Student: How does a binder grip a site that mixes an exposed strand edge, greasy side chains and charges of both signs? That is the problem posed by this STAS domain-containing protein from Streptomyces.

Its sequence is: MTYLPTPCRVRDLPGCTMFTLPPEIDLSNATAVFDAVATAVHARGDRLAMLVLDLTGTRFMDSQGARLVDDVRRLLGPRVPLRVAASPSGVPRRVLELTGVRRDVPVYDDASQARSA

The starting minibinder, 70 residues long, is: GYIIAFEAPESLRDIAERYLRRLAEERRYRYRIEDGIVIVSAEGGDPARAQADLRRLRRFLLAEEARQRR

The two are predicted to dock like this:
């Protein structure tokens, strides 16, 4: 597999690693996005203090995108906190609520709040 | 159940709803449009078909928006 366009962008910041997810997440790319996140998580090992998924730029999302978020939560387990940034008026916020994933993952209005909360 | 959501311009709400009404009759989707977001539930249906239908609708709306901006 080669996703020459990176499916998400990764940034290491004080206290967290942030992944900015793509404008569209669905059954066609959710596995590739998960694989990129998993690779980055494993590469950082014990240095990973917290992971933030920034979904504020995602404008198309389906149930597979919600499953992706839950899969990342399970990948990290209890040791590494997962936080999600998703605009209150945005598509990912609604999908996470409708699928029930919102109950298992803390969701914040933007990336800044997710980092500092 | 399978859920799809995407951003749609509020100025095109009526056009989006007419399109969705036809799809719902043909494919038995449930839908709503809230705050500029189209939300479709395709319970018991084929997720790949729902994805294709909604991506086509999204492309149509984006093209219509571009035409109206001129």

Tutor: All structures and binding outcomes here come from computation, not measurement. The binder's first strand pairs with that edge, with Ile3, Ala5 and Glu7 making backbone hydrogen bonds to target Ser63, Met61 and Arg59. On one side, the binder's second helix meets target Phe60 and the acidic Glu24 and Asp26. On the other, its sheet rests against the target helix bearing Val91, Arg94 and Leu98.

Student: What does binder Ile3 to Leu do?

Tutor: It is predicted to be tolerated, with no gain, so the starting design remains the current lead. Leucine keeps the bonds to target Ser63 and the packing against Leu98, and also reaches Val95. However, binder Tyr2 loses its hold on target Asp62 and Ser63, which may cancel any benefit.

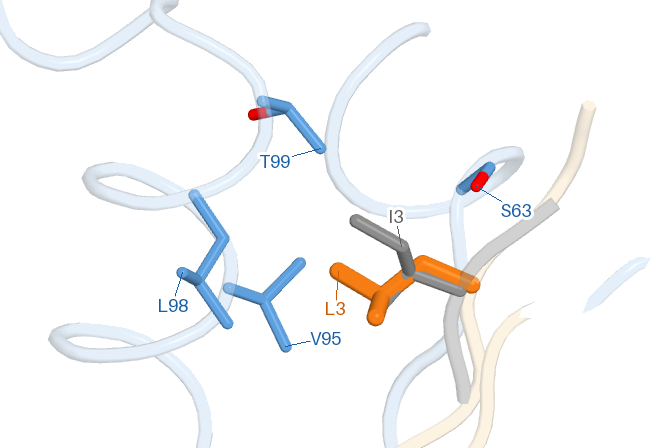
Binder Ile3 to Leu, with the old side chain in gray, the new in orange, and target Ser63, Val95 and Leu98 in blue. Throughout, dashed lines are the polar contacts of just the one model drawn; only those that persist from model to model count as bonds in the text.

Student: What about binder Ala5 to Met, Phe6 to Met, Glu7 to Thr and Glu34 to Gln together?

Tutor: That is a large predicted loss, with no reliable placement on the target. In the current lead, Phe6 lies against target Phe60, while Glu7 and Glu34 form salt bridges with target Arg59 and Arg94. Neutralizing both acids while reshaping the pairing strand could explain it, but no single replacement can be blamed.

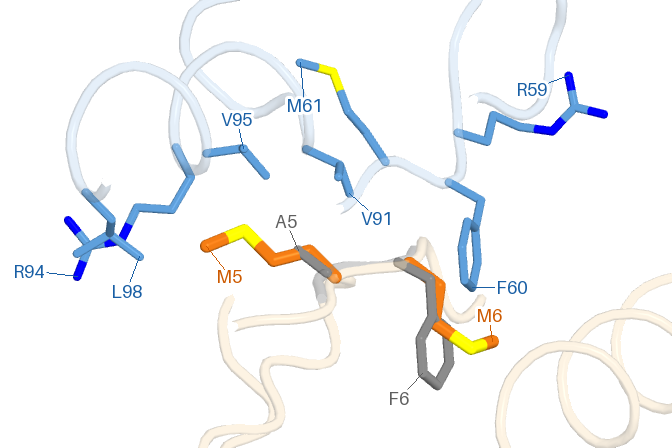
Binder Ala5 to Met and Phe6 to Met, near target Phe60, Met61 and Val95.

Student: And binder Ala5 to Met with Glu7 to Asp, Ile37 to Leu and Pro47 to Asp?

Tutor: This design is predicted to be severely damaging, and its docking is too uncertain to read contacts from. Ile37 normally sits against target Gly90 and Val91, and Pro47 only grazes target Leu27. Aspartate keeps the charge at position 7 with less reach, and methionine adds bulk at position 5, so altered fit is a possible cause.

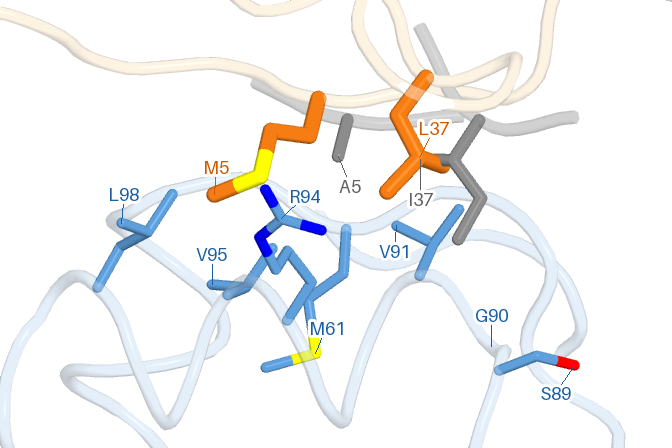
Binder Ala5 to Met and Ile37 to Leu, with target Met61, Gly90 and Val91.

Student: Suppose the binder takes Tyr2 to Leu, Ile3 to Arg, Glu34 to Arg and Leu54 to Gln.

Tutor: The predicted loss is again large, and no dependable complex emerges. Leucine cannot supply the hydroxyl that Tyr2 offers near target Asp62, and Ile3's greasy side chain beside target Leu98 becomes charged. Reversing Glu34's charge may also repel target Arg94. Leu54 has only a glancing contact with target Phe60 to lose.

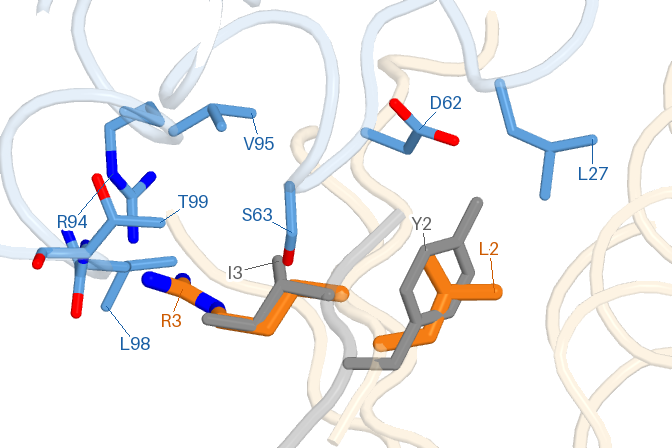
Binder Ile3 to Arg and Tyr2 to Leu, overlaid on the earlier pose beside target Asp62, Ser63 and Leu98.

Student: How does binder Arg32 to Ala fare alone?

Tutor: It is predicted to be tolerated, leaving the current lead in place. Arg32, on the second strand, sits near the similarly charged target Arg94, whereas alanine makes no lasting contact. Any repulsion there seems to cost little.

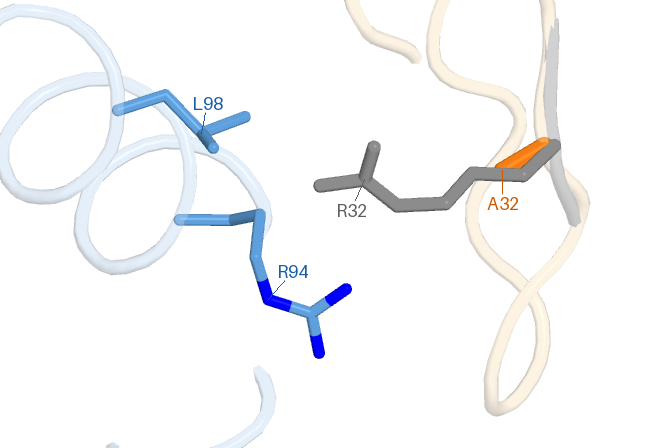
Binder Arg32 to Ala, with target Arg94 and Leu98.

Student: And binder Arg58 to Lys?

Tutor: The prediction is essentially unchanged, and the replacement is not kept. From the second helix, lysine still pairs with target Glu24 and leans on Phe60, although binder Ile39 slips off target Leu98. Either long, positive side chain apparently serves.

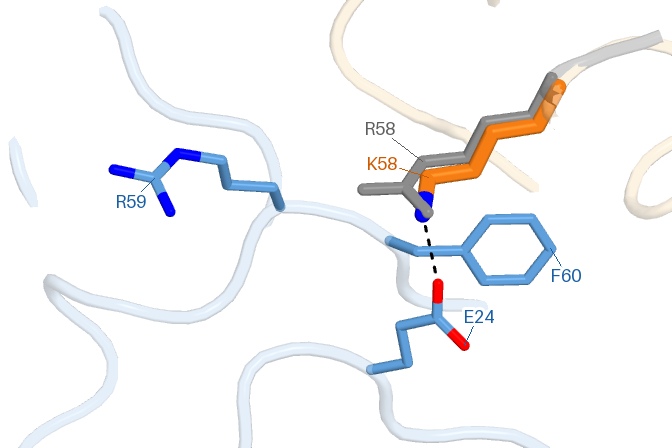
Binder Arg58 to Lys, beside target Glu24 and Phe60.

Student: What happens with binder Gln51 to Arg?

Tutor: This too is predicted to be tolerated, without displacing the current lead. Arginine, also on the second helix, keeps the packing against target Asp26 and Leu27, and trades a hydrogen bond to Asp26 for a salt bridge to target Asp62. Binder Tyr2 meanwhile loses target Asp62 and Ser63, so the new bridge may merely replace existing contacts.

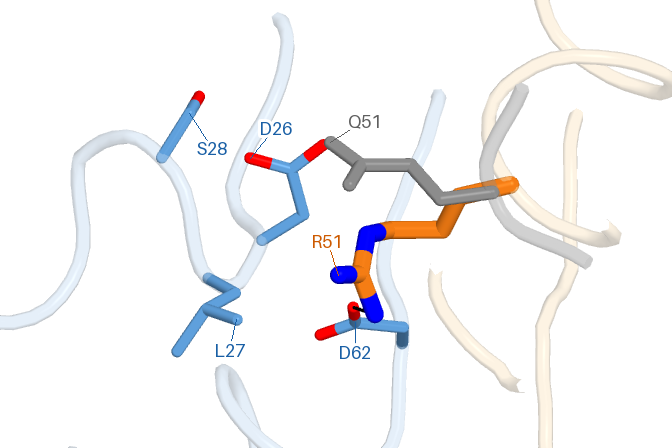
Binder Gln51 to Arg, among target Asp26, Leu27 and Asp62.

Student: What of binder Tyr2 to Lys, Ile3 to His, Phe6 to Tyr and Ile37 to His?

Tutor: Together they are predicted to be very damaging, leaving no trustworthy binding arrangement. The original residues cover target Leu27, Leu98, Phe60 and Val91, respectively. Every replacement is more polar, which probably suits those nonpolar surfaces poorly, though their effects cannot be separated.

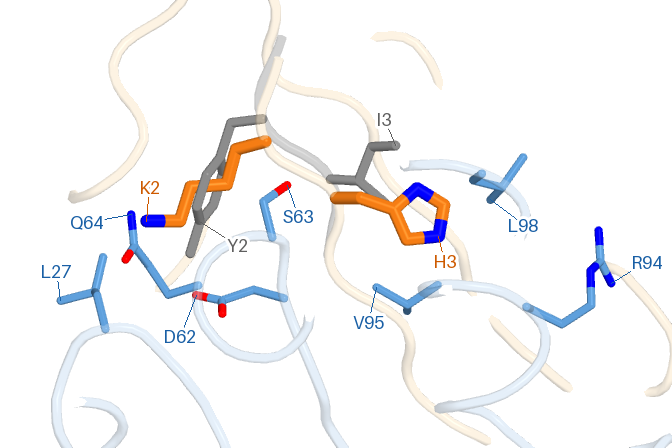
Binder Ile3 to His and Tyr2 to Lys, superimposed on the earlier pose with target Leu27, Asp62 and Leu98.

Student: What about binder Gln51 to Leu?

Tutor: That is a predicted gain, and this design becomes the current lead. Leucine gives up the hydrogen bond to target Asp26, but still lies against Asp26 and Leu27 and now reaches Phe60. Covering that aromatic ring appears more useful here than the polar bonds that glutamine or arginine offers.

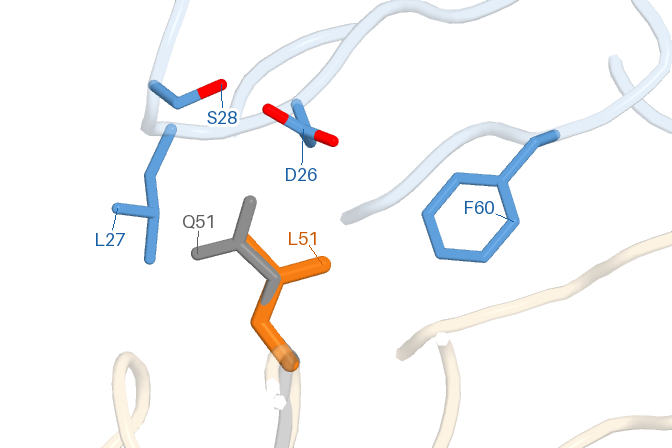
Binder Gln51 to Leu, with target Asp26, Leu27 and Phe60.

Student: With Leu51 carried forward, what do binder Tyr2 to Lys, Asp35 to Ala, Arg55 to Glu and Arg58 to Ala do?

Tutor: They bring a large predicted loss. Positions 55 and 58 still touch target Phe60, but their salt bridges to the acidic patch vanish, and Glu55 puts a negative charge beside target Asp26. Lys2 loses target Asp62, Ala35 loses a loop salt bridge to target Arg94, and Leu51 leaves target Leu27. The binder's own Arg59 picks up target Glu24, and its Leu62 meets target Arg59, evidently without making up the difference.

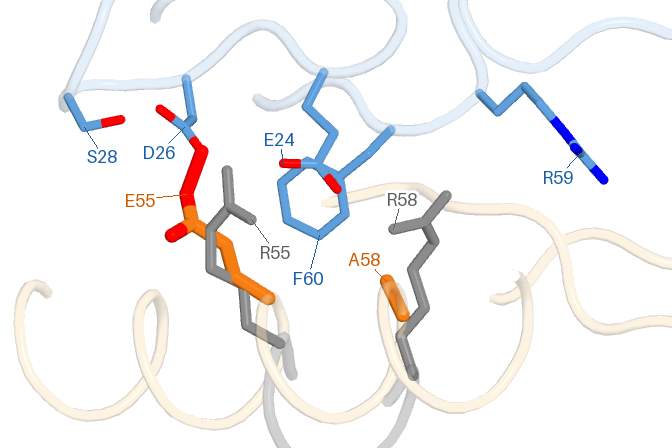
Binder Arg55 to Glu and Arg58 to Ala, near target Glu24, Asp26 and Phe60.

Student: How about binder Ile4 to Val, Ala5 to Val, Phe6 to Val and Glu7 to Asp?

Tutor: This set is predicted to be highly damaging. Val5 touches target Val91 and Val95, but the backbone bonds to target Met61 and Arg59 disappear, as does the Arg59 salt bridge. Val6 hardly reaches target Phe60, Val4 loses target Asp62, and binder Tyr2 and Ile37 shed contacts too. Valine generally favors strands, yet here the pairing seems to come partly undone.

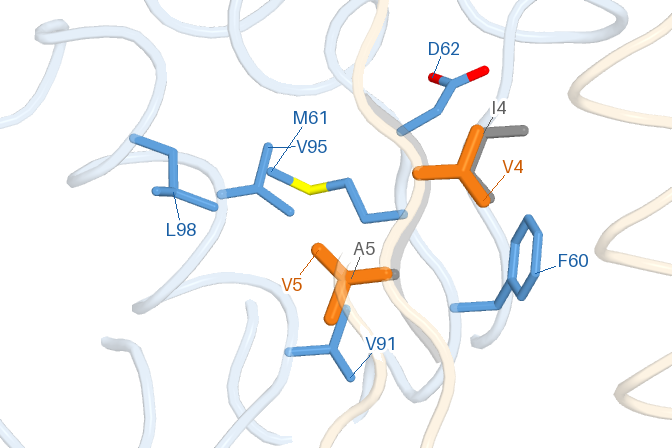
Binder Ala5 to Val and Ile4 to Val, with target Phe60, Met61, Val91 and Val95.

Student: And binder Ile4 to Val by itself?

Tutor: Alone it is predicted to be tolerated, though it is not adopted. Valine keeps both contacts, with target Phe60 and Asp62. The previous loss therefore probably stems from positions 5 to 7, or from the combination.

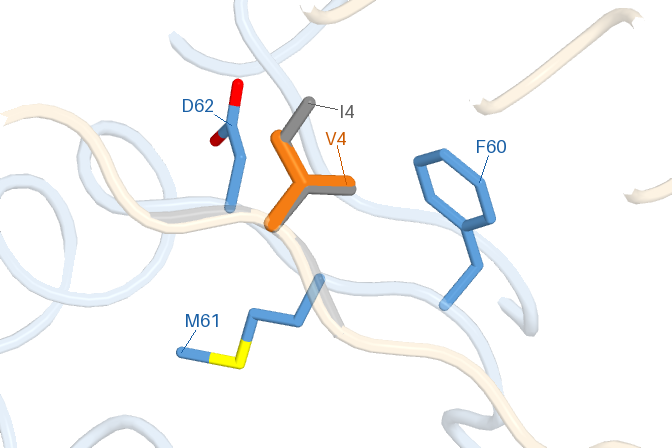
Binder Ile4 to Val, beside target Phe60 and Asp62.

Student: What follows from binder Ile4 to Lys, Glu34 to Gln, Ile37 to Val and Ile39 to Met?

Tutor: A large predicted loss, with no credible docked structure. Lysine brings a charge to where Ile4 covers target Phe60, and glutamine cannot form the salt bridge to target Arg94. The third-strand replacements reshape the surface facing target Gly90, Val91 and Arg94. Disturbing both sides of the paired strand may be too much.

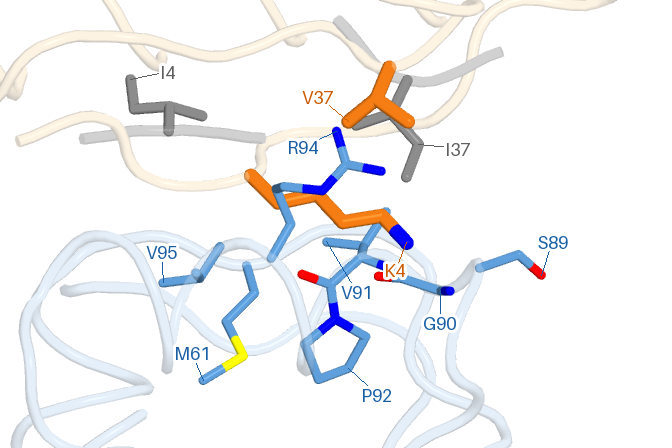
Binder Ile37 to Val and Ile4 to Lys, placed on the earlier pose with target Met61, Gly90 and Val91.

Student: Consider binder Gly1 to Gln, Glu7 to His, Ile39 to Phe and Arg55 to Leu.

Tutor: The combination is predicted to be damaging. His7 keeps the backbone bond to target Arg59 and adds Val91, Phe39 gains target Leu98, and position 1 still just brushes target Ser63. But Glu7's salt bridge is gone, as are those from Arg55 to target Glu24 and Asp26, and binder Ile37 leaves target Gly90. Extra packing seems not to repay the lost charge pairs.

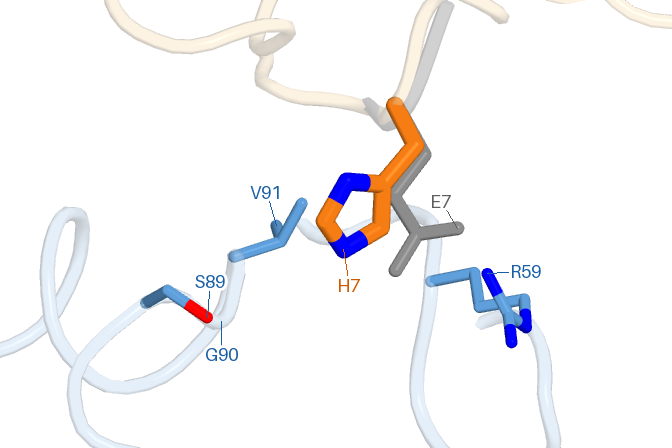
Binder Glu7 to His, near target Arg59 and Val91.

Student: And binder Ile3 to Thr, Ala5 to Leu, Glu7 to Trp and Arg58 to His?

Tutor: That is also a predicted loss. The strands stay paired and Leu5 reaches target Arg94, Val95 and Leu98, so a larger residue can fit there. However, Thr3 loses target Leu98, Trp7 and His58 lose the salt bridges to target Arg59 and Glu24, and binder Tyr2 and Ile37 lose some packing. The binder's Arg59 takes over pairing with Glu24, but the losses apparently weigh more.

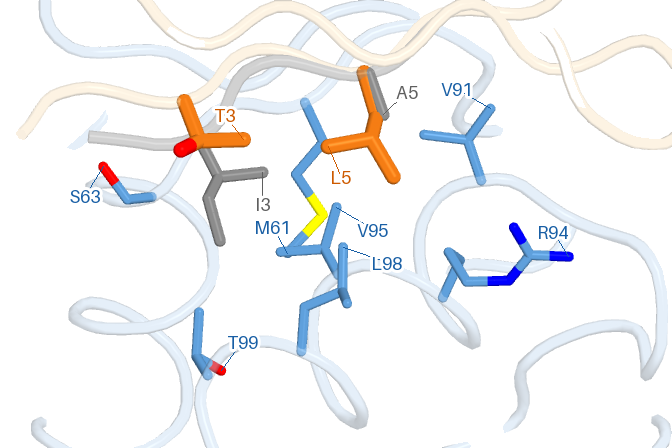
Binder Ala5 to Leu and Ile3 to Thr, with target Met61, Ser63, Val95 and Leu98.

Student: What about binder Ile15 to Leu, Arg32 to Ala, Leu54 to Met and Arg55 to Lys?

Tutor: This design is predicted to be advantageous and becomes the current lead. Met54 settles against target Phe60, where leucine has no stable contact, and Lys55 preserves the Phe60 packing and the bridges to target Glu24 and Asp26. Ala32 drops a faint touch on target Leu98, while position 15, in the first helix, stays off the interface. Methionine is a plausible contributor, but no design isolates it.

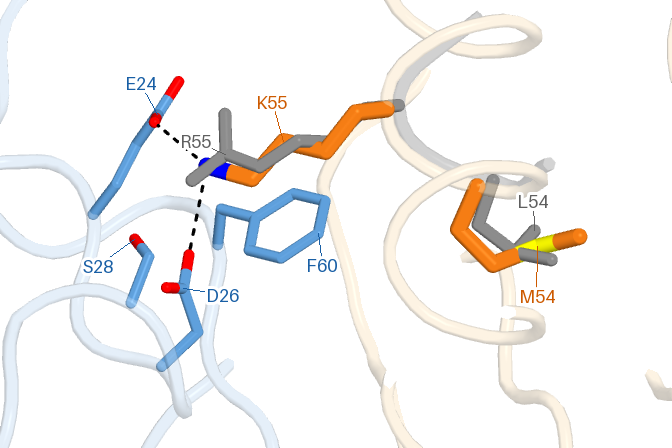
Binder Arg55 to Lys and Leu54 to Met, beside target Glu24, Asp26 and Phe60.

Student: Which design comes out best overall?

Tutor: That one, which carries Leu15, Ala32, Leu51, Met54 and Lys55. It is a predicted gain over the start, with a confidently modelled interface.

Its sequence is: GYIIAFEAPESLRDLAERYLRRLAEERRYRYAIEDGIVIVSAEGGDPARALADMKRLRRFLLAEEARQRR

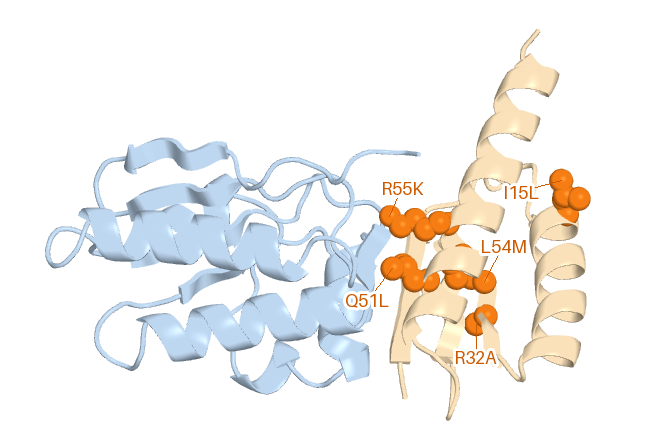
The whole final complex, with the target in pale blue, the binder in pale orange and side chains that differ from the start as orange spheres.

Student: So what does this target want from a binder?

Tutor: The predictions favor a strand paired through binder positions 3, 5 and 7, with nonpolar cover on both sides. Target Phe60 is surrounded by binder Ile or Val at 4, Phe6, Leu51 and Met54. The target helix is met by Ile or Leu at 3, along with Ile37 and Ile39, while binder Tyr2 hydrogen bonds to target Asp62.

They also favor matched charges, with Arg or Lys at binder positions 55 and 58 facing the acidic patch, and glutamates at 7 and 34 near target Arg59 and Arg94. They disfavor removing or reversing those charges, making the packing residues polar, and disrupting the strand pairing. Those warnings come from grouped replacements, so they apply more firmly to the pattern than to any single position.